# Shaping a minibinder against a cupin

The starting design is a helical minibinder of 79 residues, and its target is a cupin from Actinomycetota, possibly one domain of a larger protein.

Target sequence: MTITSAEGTEAIHKAADDLPWAEMGGGNKLRLLQVNEREGLWIIENIFMAGFAVQQHRHTGPVWGYTVSGAWKYKEYDYVNRAGSFLYEPAGSIHTLTCIEDNTQVWFHMYGCNLNLDDSGNITSVSDGAGTLQAYLAMCEAQGLGVPNVIIN

Starting binder: MSLEQLAVKIFLLMFEQNFDKDVVVAVFAHLLGVDTSEIAEMYDDVSDISENKGKDSSEIYKLVKKYIKKILKEKEKKQ

Folding the sequences together gives this model.
């Protein structure tokens, strides 16, 4: 189990290579940087390939998105996120992610949960930081990446 | 959380976020300690229902739970 305790006032640093990229398939990747279950905080980073899409969902808390490279958008809006883009998603927002360019890299800073929605708008499942942590740990183990050093507080 | 509950949660997360079949199968075969063929069967049935009833049918949850219960029971008998 990876532990980096966030106790006291000491800053915690992760170098670019400190957390492995787990494969989602087709070149798409995920890594988890931090989880604080009590506060509902989870910070993830993705690499997406062109054509990748995420199921429509509603966020229960706010989300901030920072695009490092590439291009991606929400189907619901006309704007495109590119390198340097800052995205703020208010609590309650609904969107459907699609990726436009290969090797699009995005940071997501999230509070709360993703309520995954079916075509009728009914909630079918919930994605949160705790579940994502367990999935990431399982992926890393199965893919021979070792135990990732995620910040857990 | 029991292994059953955890496996269901992770499977739904990976399926809903469009993880490739090969990745899902490998992770779950490892997670549950079973042959990849058992996981592949579950994945195929879930995928078929998703295509026929839409990706987000509550039937998907029930099927995943049923399969994981069965897989864990069968693994227990082989030990």
């Amino acid at each position: 189990m990876t532990i980096t305790s966030a106790e006291g006032t000491e800053a915690i640093h992760k170098a670019a290579d400190d957390l492995p990229w787990a494969e989602m398939g087709g070149g798409n990747k995920l890594r988890l940087l931090q989880v604080n279950e009590r506060e509902g905080l989870w910070i993830i980073e993705n690499i997406f390939m062109a054509g990748f899409a995420v199921q429509q969902h509603r966020h229960t808390g706010p989300v901030w998105g920072y695009t490092v490279s590439g291009a991606w958008k929400y189907k619901e809006y006309d704007y495109v996120n590119r390198a340097g883009s800052f995205l703020y998603e208010p609590a309650g927002s609904i969107h459907t992610l699609t990726c436009i360019e290969d090797n699009t890299q995005v940071w997501f800073h999230m509070y709360g949960c993703n309520l995954n929605l079916d075509d009728s708008g009914n909630i079918t499942s919930v994605s949160d930081g705790a579940g994502t942590l367990q999935a990431y740990l399982a992926m890393c183990e199965a893919q021979g990446l070792g135990v990732p050093n995620v910040i857990i507080n | 959380m029991s292994l059953e509950q955890l496996a269901v949660k992770i499977f739904l997360l990976m399926f809903e976020q469009n993880f490739d079949k090969d990745v899902v199968v490998a992770v779950f075969a490892h997670l549950l300690g079973v042959d990849t063929s058992e996981i592949a069967e579950m994945y195929d049935d879930v995928s078929d229902i998703s295509e026929n009833k839409g990706k987000d049918s509550s039937e998907i949850y029930k099927l995943v739970k049923k399969y994981i219960k069965k897989i864990l029971k069968e693994k227990e008998k082989k030990q």

Every structure and binding outcome here comes from prediction, and none has been measured.

The binder sits on the target through its first two helices and the loop between them. Its Leu6, Ile10, Met14, Val27 and His30 line a target helix between Gln134 and Ala142, while its Lys9 forms a salt bridge with target Asp128. In the binder's loop, Phe19 lies against target Met24 and Met139, and Asn18 and Asp20 hydrogen-bond to the target's backbone.

Each round mutates the best binder so far, the incumbent, and is compared with it.

## Round 1

The predicted effect of p.Val27Tyr/p.Asp56Tyr is negative. Binder Val27, in helix 2, rests against target Ala138 and Met139, while loop residue Asp56 only grazes target Asp118. The variant cannot be placed reliably, so its contacts are unknown. Tyrosine may be too bulky for valine's site, though either mutation could be responsible.

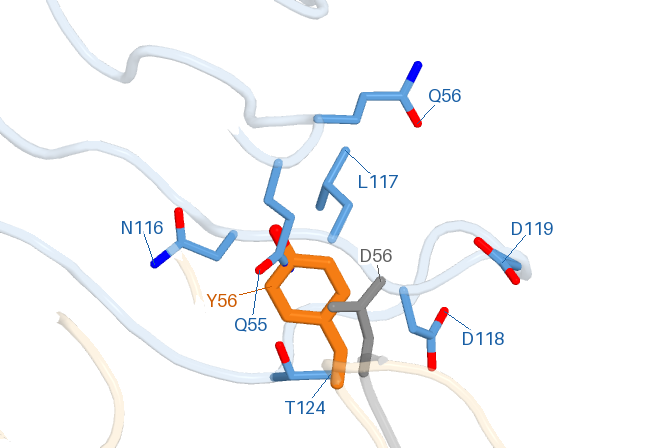
Binder p.Asp56Tyr overlaid on the earlier pose near target Gln55, Asp118 and Thr124, with the old side chain gray, the new one orange and target residues blue. Dashes in these pictures mark polar contacts in a single prediction; the text goes by what most predictions agree on, which may be fewer bonds.

## Round 2

With p.Met14Ile/p.Phe19Ile/p.Asp56Asn, computed binding goes down and no dependable complex emerges. In the incumbent, binder Met14 and Phe19 both meet target Met139. Isoleucine is also hydrophobic, but its shorter, branched shape may fill this patch poorly. The change at the peripheral position 56 seems a less likely cause.

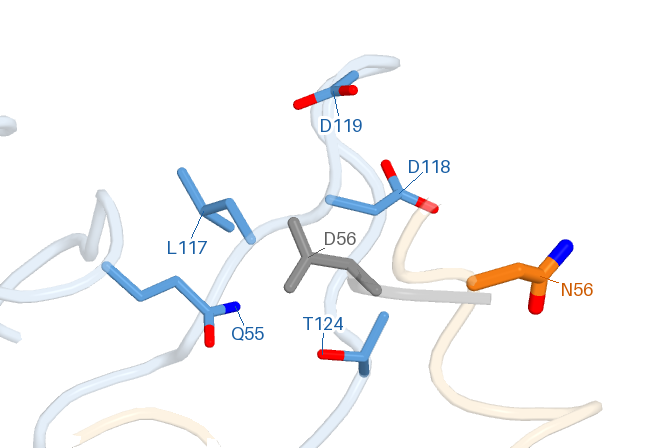
Binder p.Asp56Asn overlaid on the earlier pose, near target Asp118 and Asp119.

## Round 3

The pair p.Ile10Leu/p.Glu16Thr leaves computed binding about level. In helix 1, Leu10 keeps isoleucine's contacts with target Gln134 and Ala135 and adds Gly131, which binder Lys9 lets go. Thr16 trades target Asn116 for Gln55 and a hydrogen bond to Ser125, and binder Leu13 picks up target Ser127. These exchanges bring no clear gain, and the starting design stays.

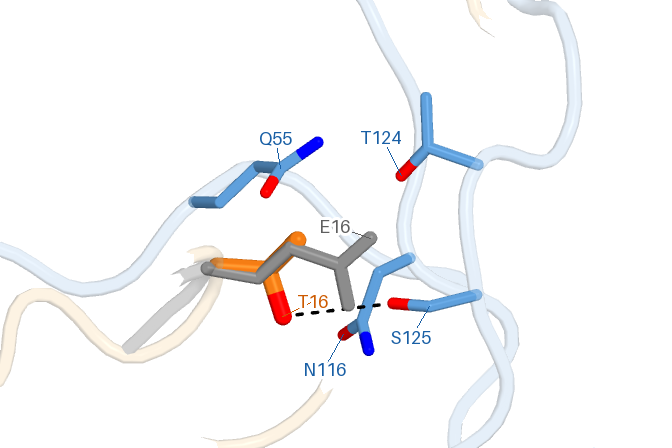
Binder p.Glu16Thr with target Gln55, Asn116, Thr124 and Ser125.

## Round 4

The combination p.Glu16Gln/p.Asn18Val/p.Val27Tyr is expected to hurt, and its placement is uncertain. Gln16 removes a charge beside target Asn116, and Val18 lacks the polar side chain of the asparagine that bonds to target Ala53. Tyr27 features in a second setback, which strengthens the suspicion of crowding without proving it.

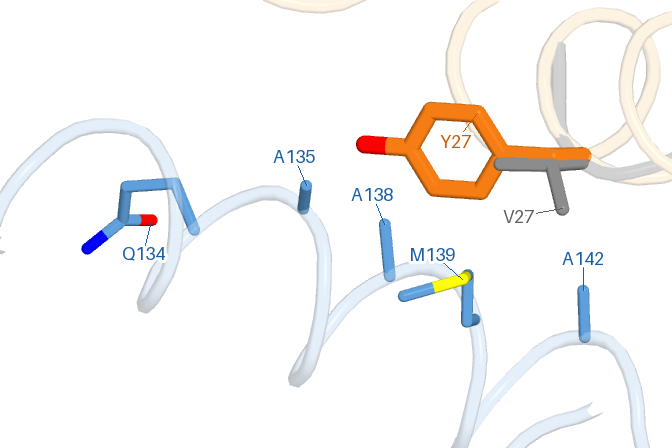
Binder p.Val27Tyr overlaid on the earlier pose, beside target Ala138, Met139 and Ala142.

## Round 5

Computed binding goes up with p.Val27Thr/p.Ser57Gln. Threonine is close to valine in shape and preserves the contacts with target Ala138 and Met139. In helix 4, Ser57 has no consistent partner, whereas the longer Gln57 reaches target Thr124. That added reach is a plausible source of the gain, although neither mutation is tested alone. Both enter the incumbent.

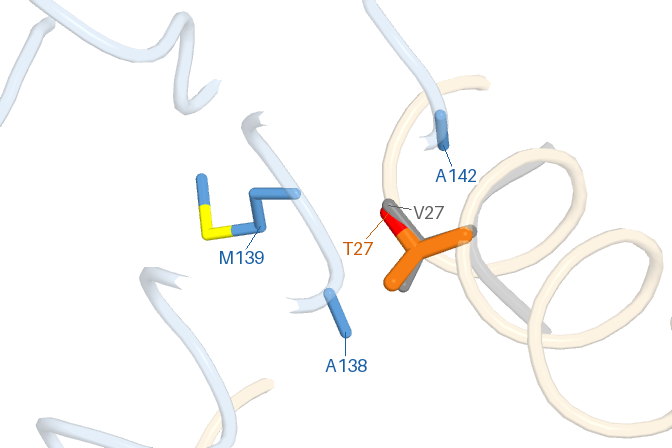
Binder p.Val27Thr with target Ala138, Met139 and Ala142.

## Round 6

The pair p.Met14Tyr/p.His30Tyr is predicted to diminish binding sharply. Binder Met14 normally touches target Met139, and His30, in helix 2, lies against target Ala142 and hydrogen-bonds to Glu141. The variant finds no convincing position, perhaps because larger rings push the binder off the target helix. The incumbent stands.

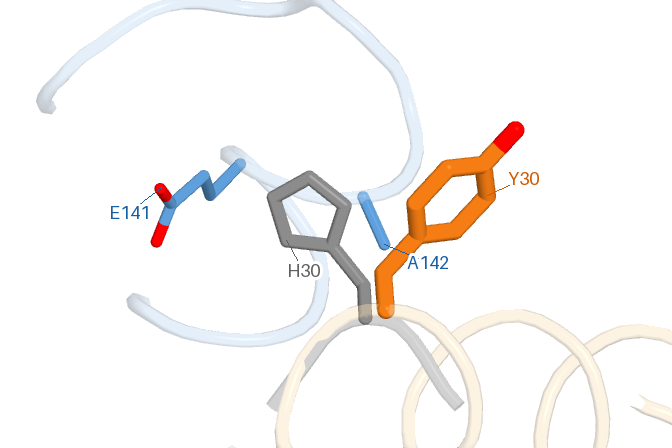
Binder p.His30Tyr overlaid on the earlier pose, next to target Glu141 and Ala142.

## Round 7

For p.Met14Ile/p.Glu16Asn, the predicted effect is negative. Ile14 loses target Met139 and only brushes Ala135, supporting the idea that methionine's length matters. Glu16 by now hydrogen-bonds to target Thr124 and Ser125, but the shorter Asn16 keeps only Ser125. Binder Lys9 also leaves target Gly131. New contacts from binder Leu13 to target Gly131, and from Gln57 to the backbone of target Thr124, apparently do not compensate.

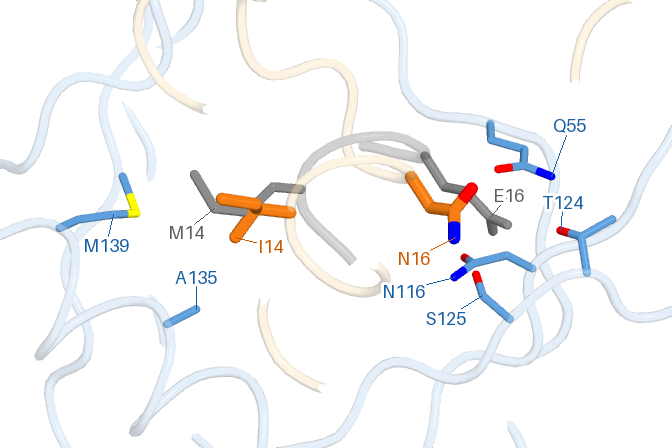
Binder p.Met14Ile/p.Glu16Asn with target residues including Thr124, Ser125, Ala135 and Met139.

## Round 8

Computed binding drops steeply with p.Phe19His/p.Lys55Asp, leaving no trustworthy pose. In the incumbent, Phe19 nestles among target Met24, Leu30 and Met139, a greasy setting for the more polar histidine. The charge reversal at binder loop position 55 could also repel nearby target Asp118, so this round cannot separate the two explanations.

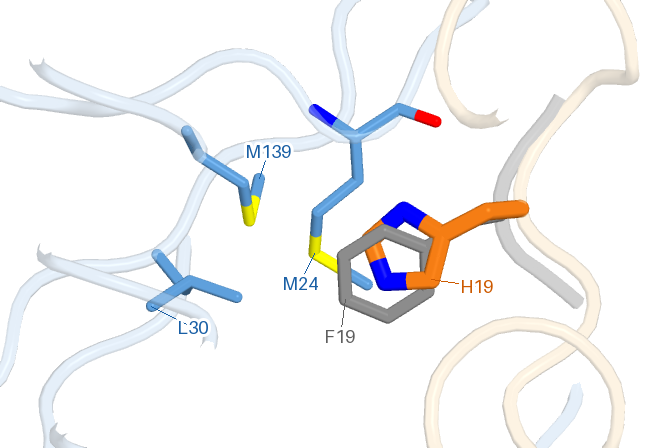
Binder p.Phe19His overlaid on the earlier pose, among target Met24, Leu30 and Met139.

## Round 9

The trio p.Ala26Lys/p.Asn52Glu/p.Asp56Asn is expected to help. Lys26, in helix 2, skims target Ala142 just as alanine does. Position 52, in helix 3, and loop position 56 have no lasting partner before or after, so the contacts do not explain the gain. All three are carried forward, and Asn56 now looks an unlikely culprit for round 2.

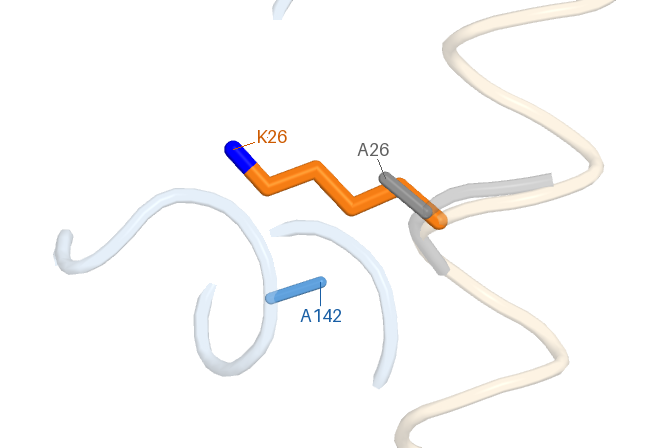
Binder p.Ala26Lys beside target Ala142.

## Round 10

A strongly negative effect is predicted for p.Leu6Tyr/p.Ile10Leu/p.Lys26Met, and the binding mode is unresolved. In the incumbent, Leu6 and Ile10 both lean on target Gln134, while Lys26 sits at the fringe. Since Leu10 is tolerated in round 3, the bulky Tyr6 is the stronger suspect, though Met26 or the combination could contribute.

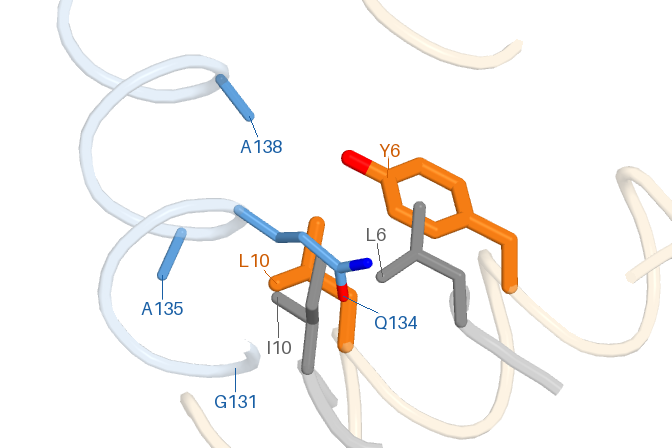
Binder p.Leu6Tyr/p.Ile10Leu with target Gly131, Gln134, Ala135 and Ala138.

## Round 11

With p.Lys9Val/p.Asp20Asn, computed binding goes down. Short, uncharged Val9 gives up the salt bridge to target Asp128 and finds nothing in its place. Asn20 retains the backbone pairing with target Met24 and the contact with Gly25, but drops the hydrogen bond to Gly26. Either loss could matter, the charge pair being the more obvious candidate.

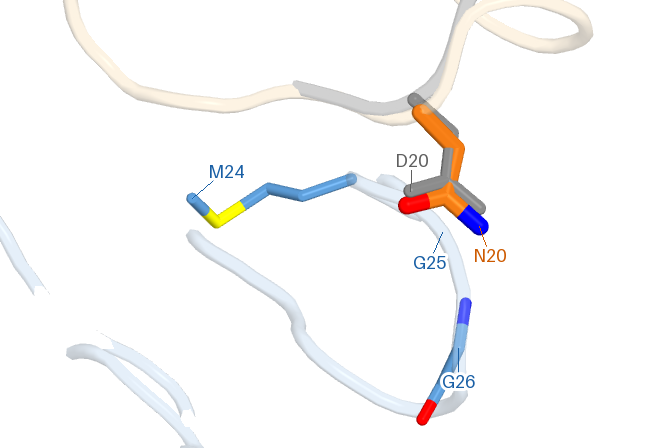
Binder p.Asp20Asn with target Met24, Gly25 and Gly26.

## Round 12

The set p.Leu6Ser/p.Phe19Tyr/p.His30Tyr is expected to hurt badly, and the variant cannot be positioned with confidence. Ser6 shortens the side chain facing target Gln134, Tyr19 brings a hydroxyl to the hydrophobic patch around target Met24, and Tyr30 enlarges the ring beside target Ala142. Any of these could spoil the fit.

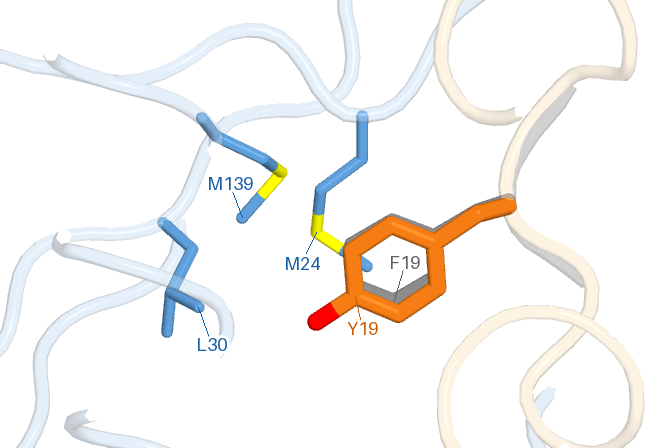
Binder p.Phe19Tyr with target Met24, Leu30 and Met139.

## Round 13

On its own, p.Gln17Asn is predicted to boost binding. At the end of helix 1, Gln17 hovers near target Met24, Phe52, Ala53, Asn116 and Ser127 without engaging any firmly. Asparagine, one methylene shorter, hydrogen-bonds to Ser127, probably because its amide sits at a better distance. Binder Leu13 gains target Gly131, while Glu16 loses its bond to target Ser125 and Phe19 slips off target Leu30. Asn17 joins the incumbent.

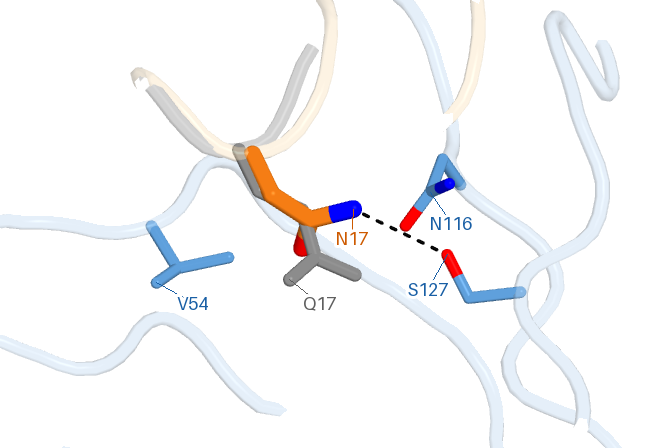
Binder p.Gln17Asn with target Val54, Asn116 and Ser127.

## Round 14

Computed binding falls a long way with p.Lys9Arg/p.Asn18Met/p.Thr27Met. Arg9 preserves the salt bridge to target Asp128 but leaves Gly131. Met18 touches target Phe52 and Gln55 but forfeits the bond to the Ala53 backbone. Met27 extends to target Ala142, yet binder Leu13, Met14 and His30 lose target Ser127, Met139 and Glu141, respectively. The longer side chains may reach new partners at the cost of unseating their neighbors.

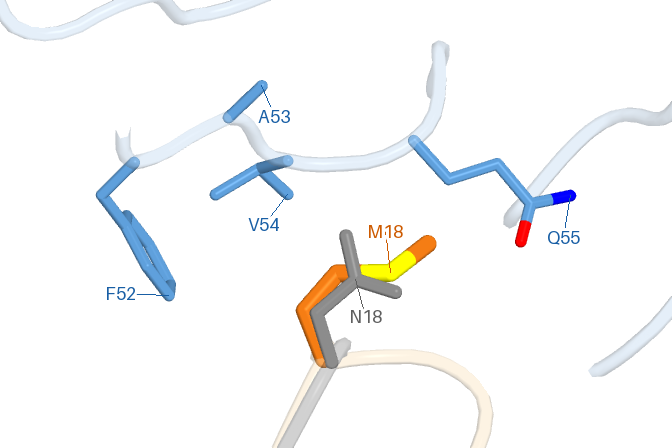
Binder p.Asn18Met with target Phe52, Ala53, Val54 and Gln55.

## Round 15

The predicted effect of p.Glu16Tyr/p.Asp20Ala is positive. Tyr16 replaces a hydrogen bond to target Thr124 with a ring lying across Thr124 and Ser125, which may cover this strand better. Ala20 gives up target Gly25 and Gly26 but keeps the backbone pairing with Met24. The Gly26 bond thus appears dispensable, pointing to Val9 as the trouble in round 11. Both mutations are kept, with the credit undivided.

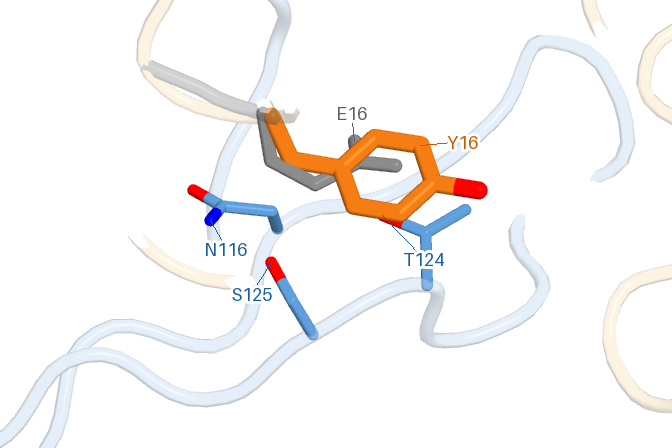
Binder p.Glu16Tyr with target Asn116, Thr124 and Ser125.

## Round 16

The pair p.Leu13Ile/p.Gln57Leu is predicted to make little difference. Ile13 meets target Ser127 and Gly131 just as leucine does. Leu57 cannot hydrogen-bond to the backbone of target Thr124 as glutamine does, but touches both Ile123 and Thr124, while binder His30 regains its bond to target Glu141. The exchanges may roughly cancel, and the incumbent remains.

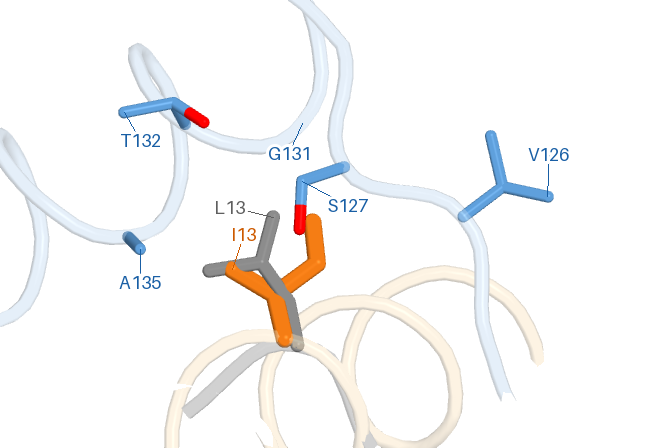
Binder p.Leu13Ile with target Ser127, Gly131 and their neighbors.

## Round 17

The pair p.Tyr16Lys/p.Asn17Leu is predicted to diminish binding. Flexible Lys16 makes only glancing contact with target Thr124, Ser125 and their surroundings. Leu17 has no amide to bond with target Ser127 and sits loosely near Met24, Phe52 and Val54. A new hydrogen bond from binder Lys26 to the backbone of target Ala142 seems too little to offset these losses.

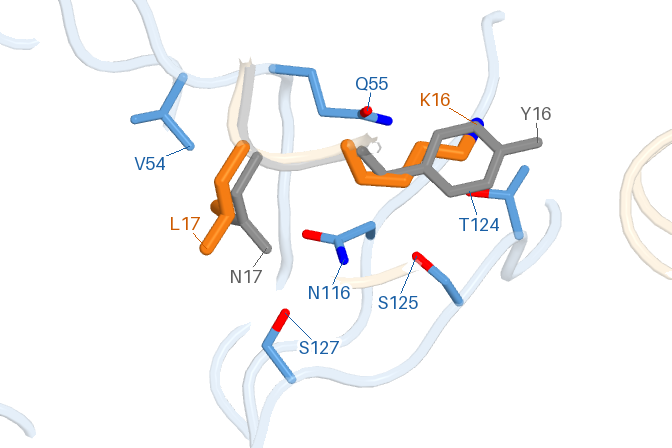
Binder p.Tyr16Lys/p.Asn17Leu with target residues including Val54, Thr124, Ser125 and Ser127.

## Round 18

By itself, p.Phe19His sends computed binding sharply down, and no credible pose remains. This isolates a mutation that has a companion in round 8. Binder Phe19 spans target Met24 and Met139, and a smaller, polar ring presumably cannot replace that hydrophobic contact. The setbacks involving Ile19 and Tyr19 fit a need for both the right shape and a nonpolar surface.

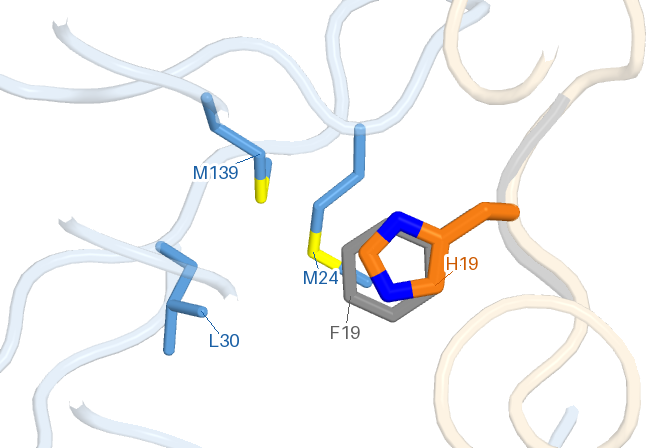
Binder p.Phe19His overlaid on the earlier pose, with target Met24, Leu30 and Met139.

## The resulting design

The best design is the incumbent from round 15, carrying p.Glu16Tyr/p.Gln17Asn/p.Asp20Ala/p.Ala26Lys/p.Val27Thr/p.Asn52Glu/p.Asp56Asn/p.Ser57Gln. Its predicted binding is far better than the starting design's, and its interface is modelled with confidence.

Final binder: MSLEQLAVKIFLLMFYNNFAKDVVVKTFAHLLGVDTSEIAEMYDDVSDISEEKGKNQSEIYKLVKKYIKKILKEKEKKQ

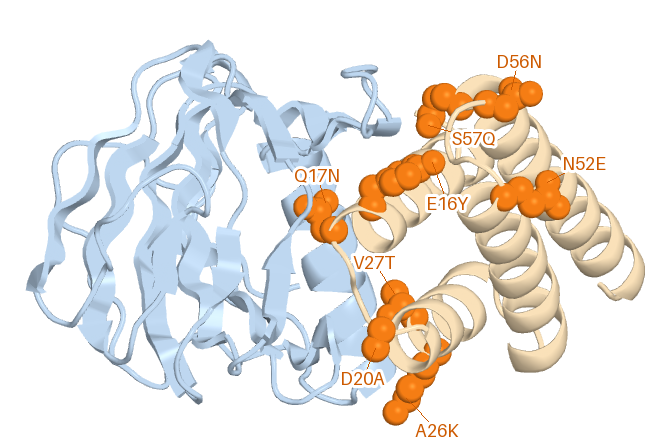
The whole final complex, with the target pale blue, the binder pale orange and the side chains that differ from the start as orange spheres.

## What this target wants

The predictions favor a hydrophobic center, with binder Phe19 against target Met24 and Met139, and binder Met14 long enough to reach Met139 too. Along the target helix, they favor aliphatic side chains at binder positions 6, 10 and 13, a compact valine or threonine at 27, and histidine at 30.

Around that center, they favor well-placed polar contacts: binder Lys9 to target Asp128, Asn17 to target Ser127, and Asn18 to the backbone of target Ala53. Binder position 20 pairs with target Met24 through its backbone, so alanine suffices. Target Thr124 offers further surface for a tyrosine at binder position 16 and a glutamine or leucine at 57.

The clearest thing to avoid is histidine at binder position 19. The predictions also lean against other replacements there, tyrosine at 6, 14, 27 or 30, isoleucine at 14, and losing the charge at 9 or the amides at 17 and 18. Those cautions are less certain, because each rests on mutations made together.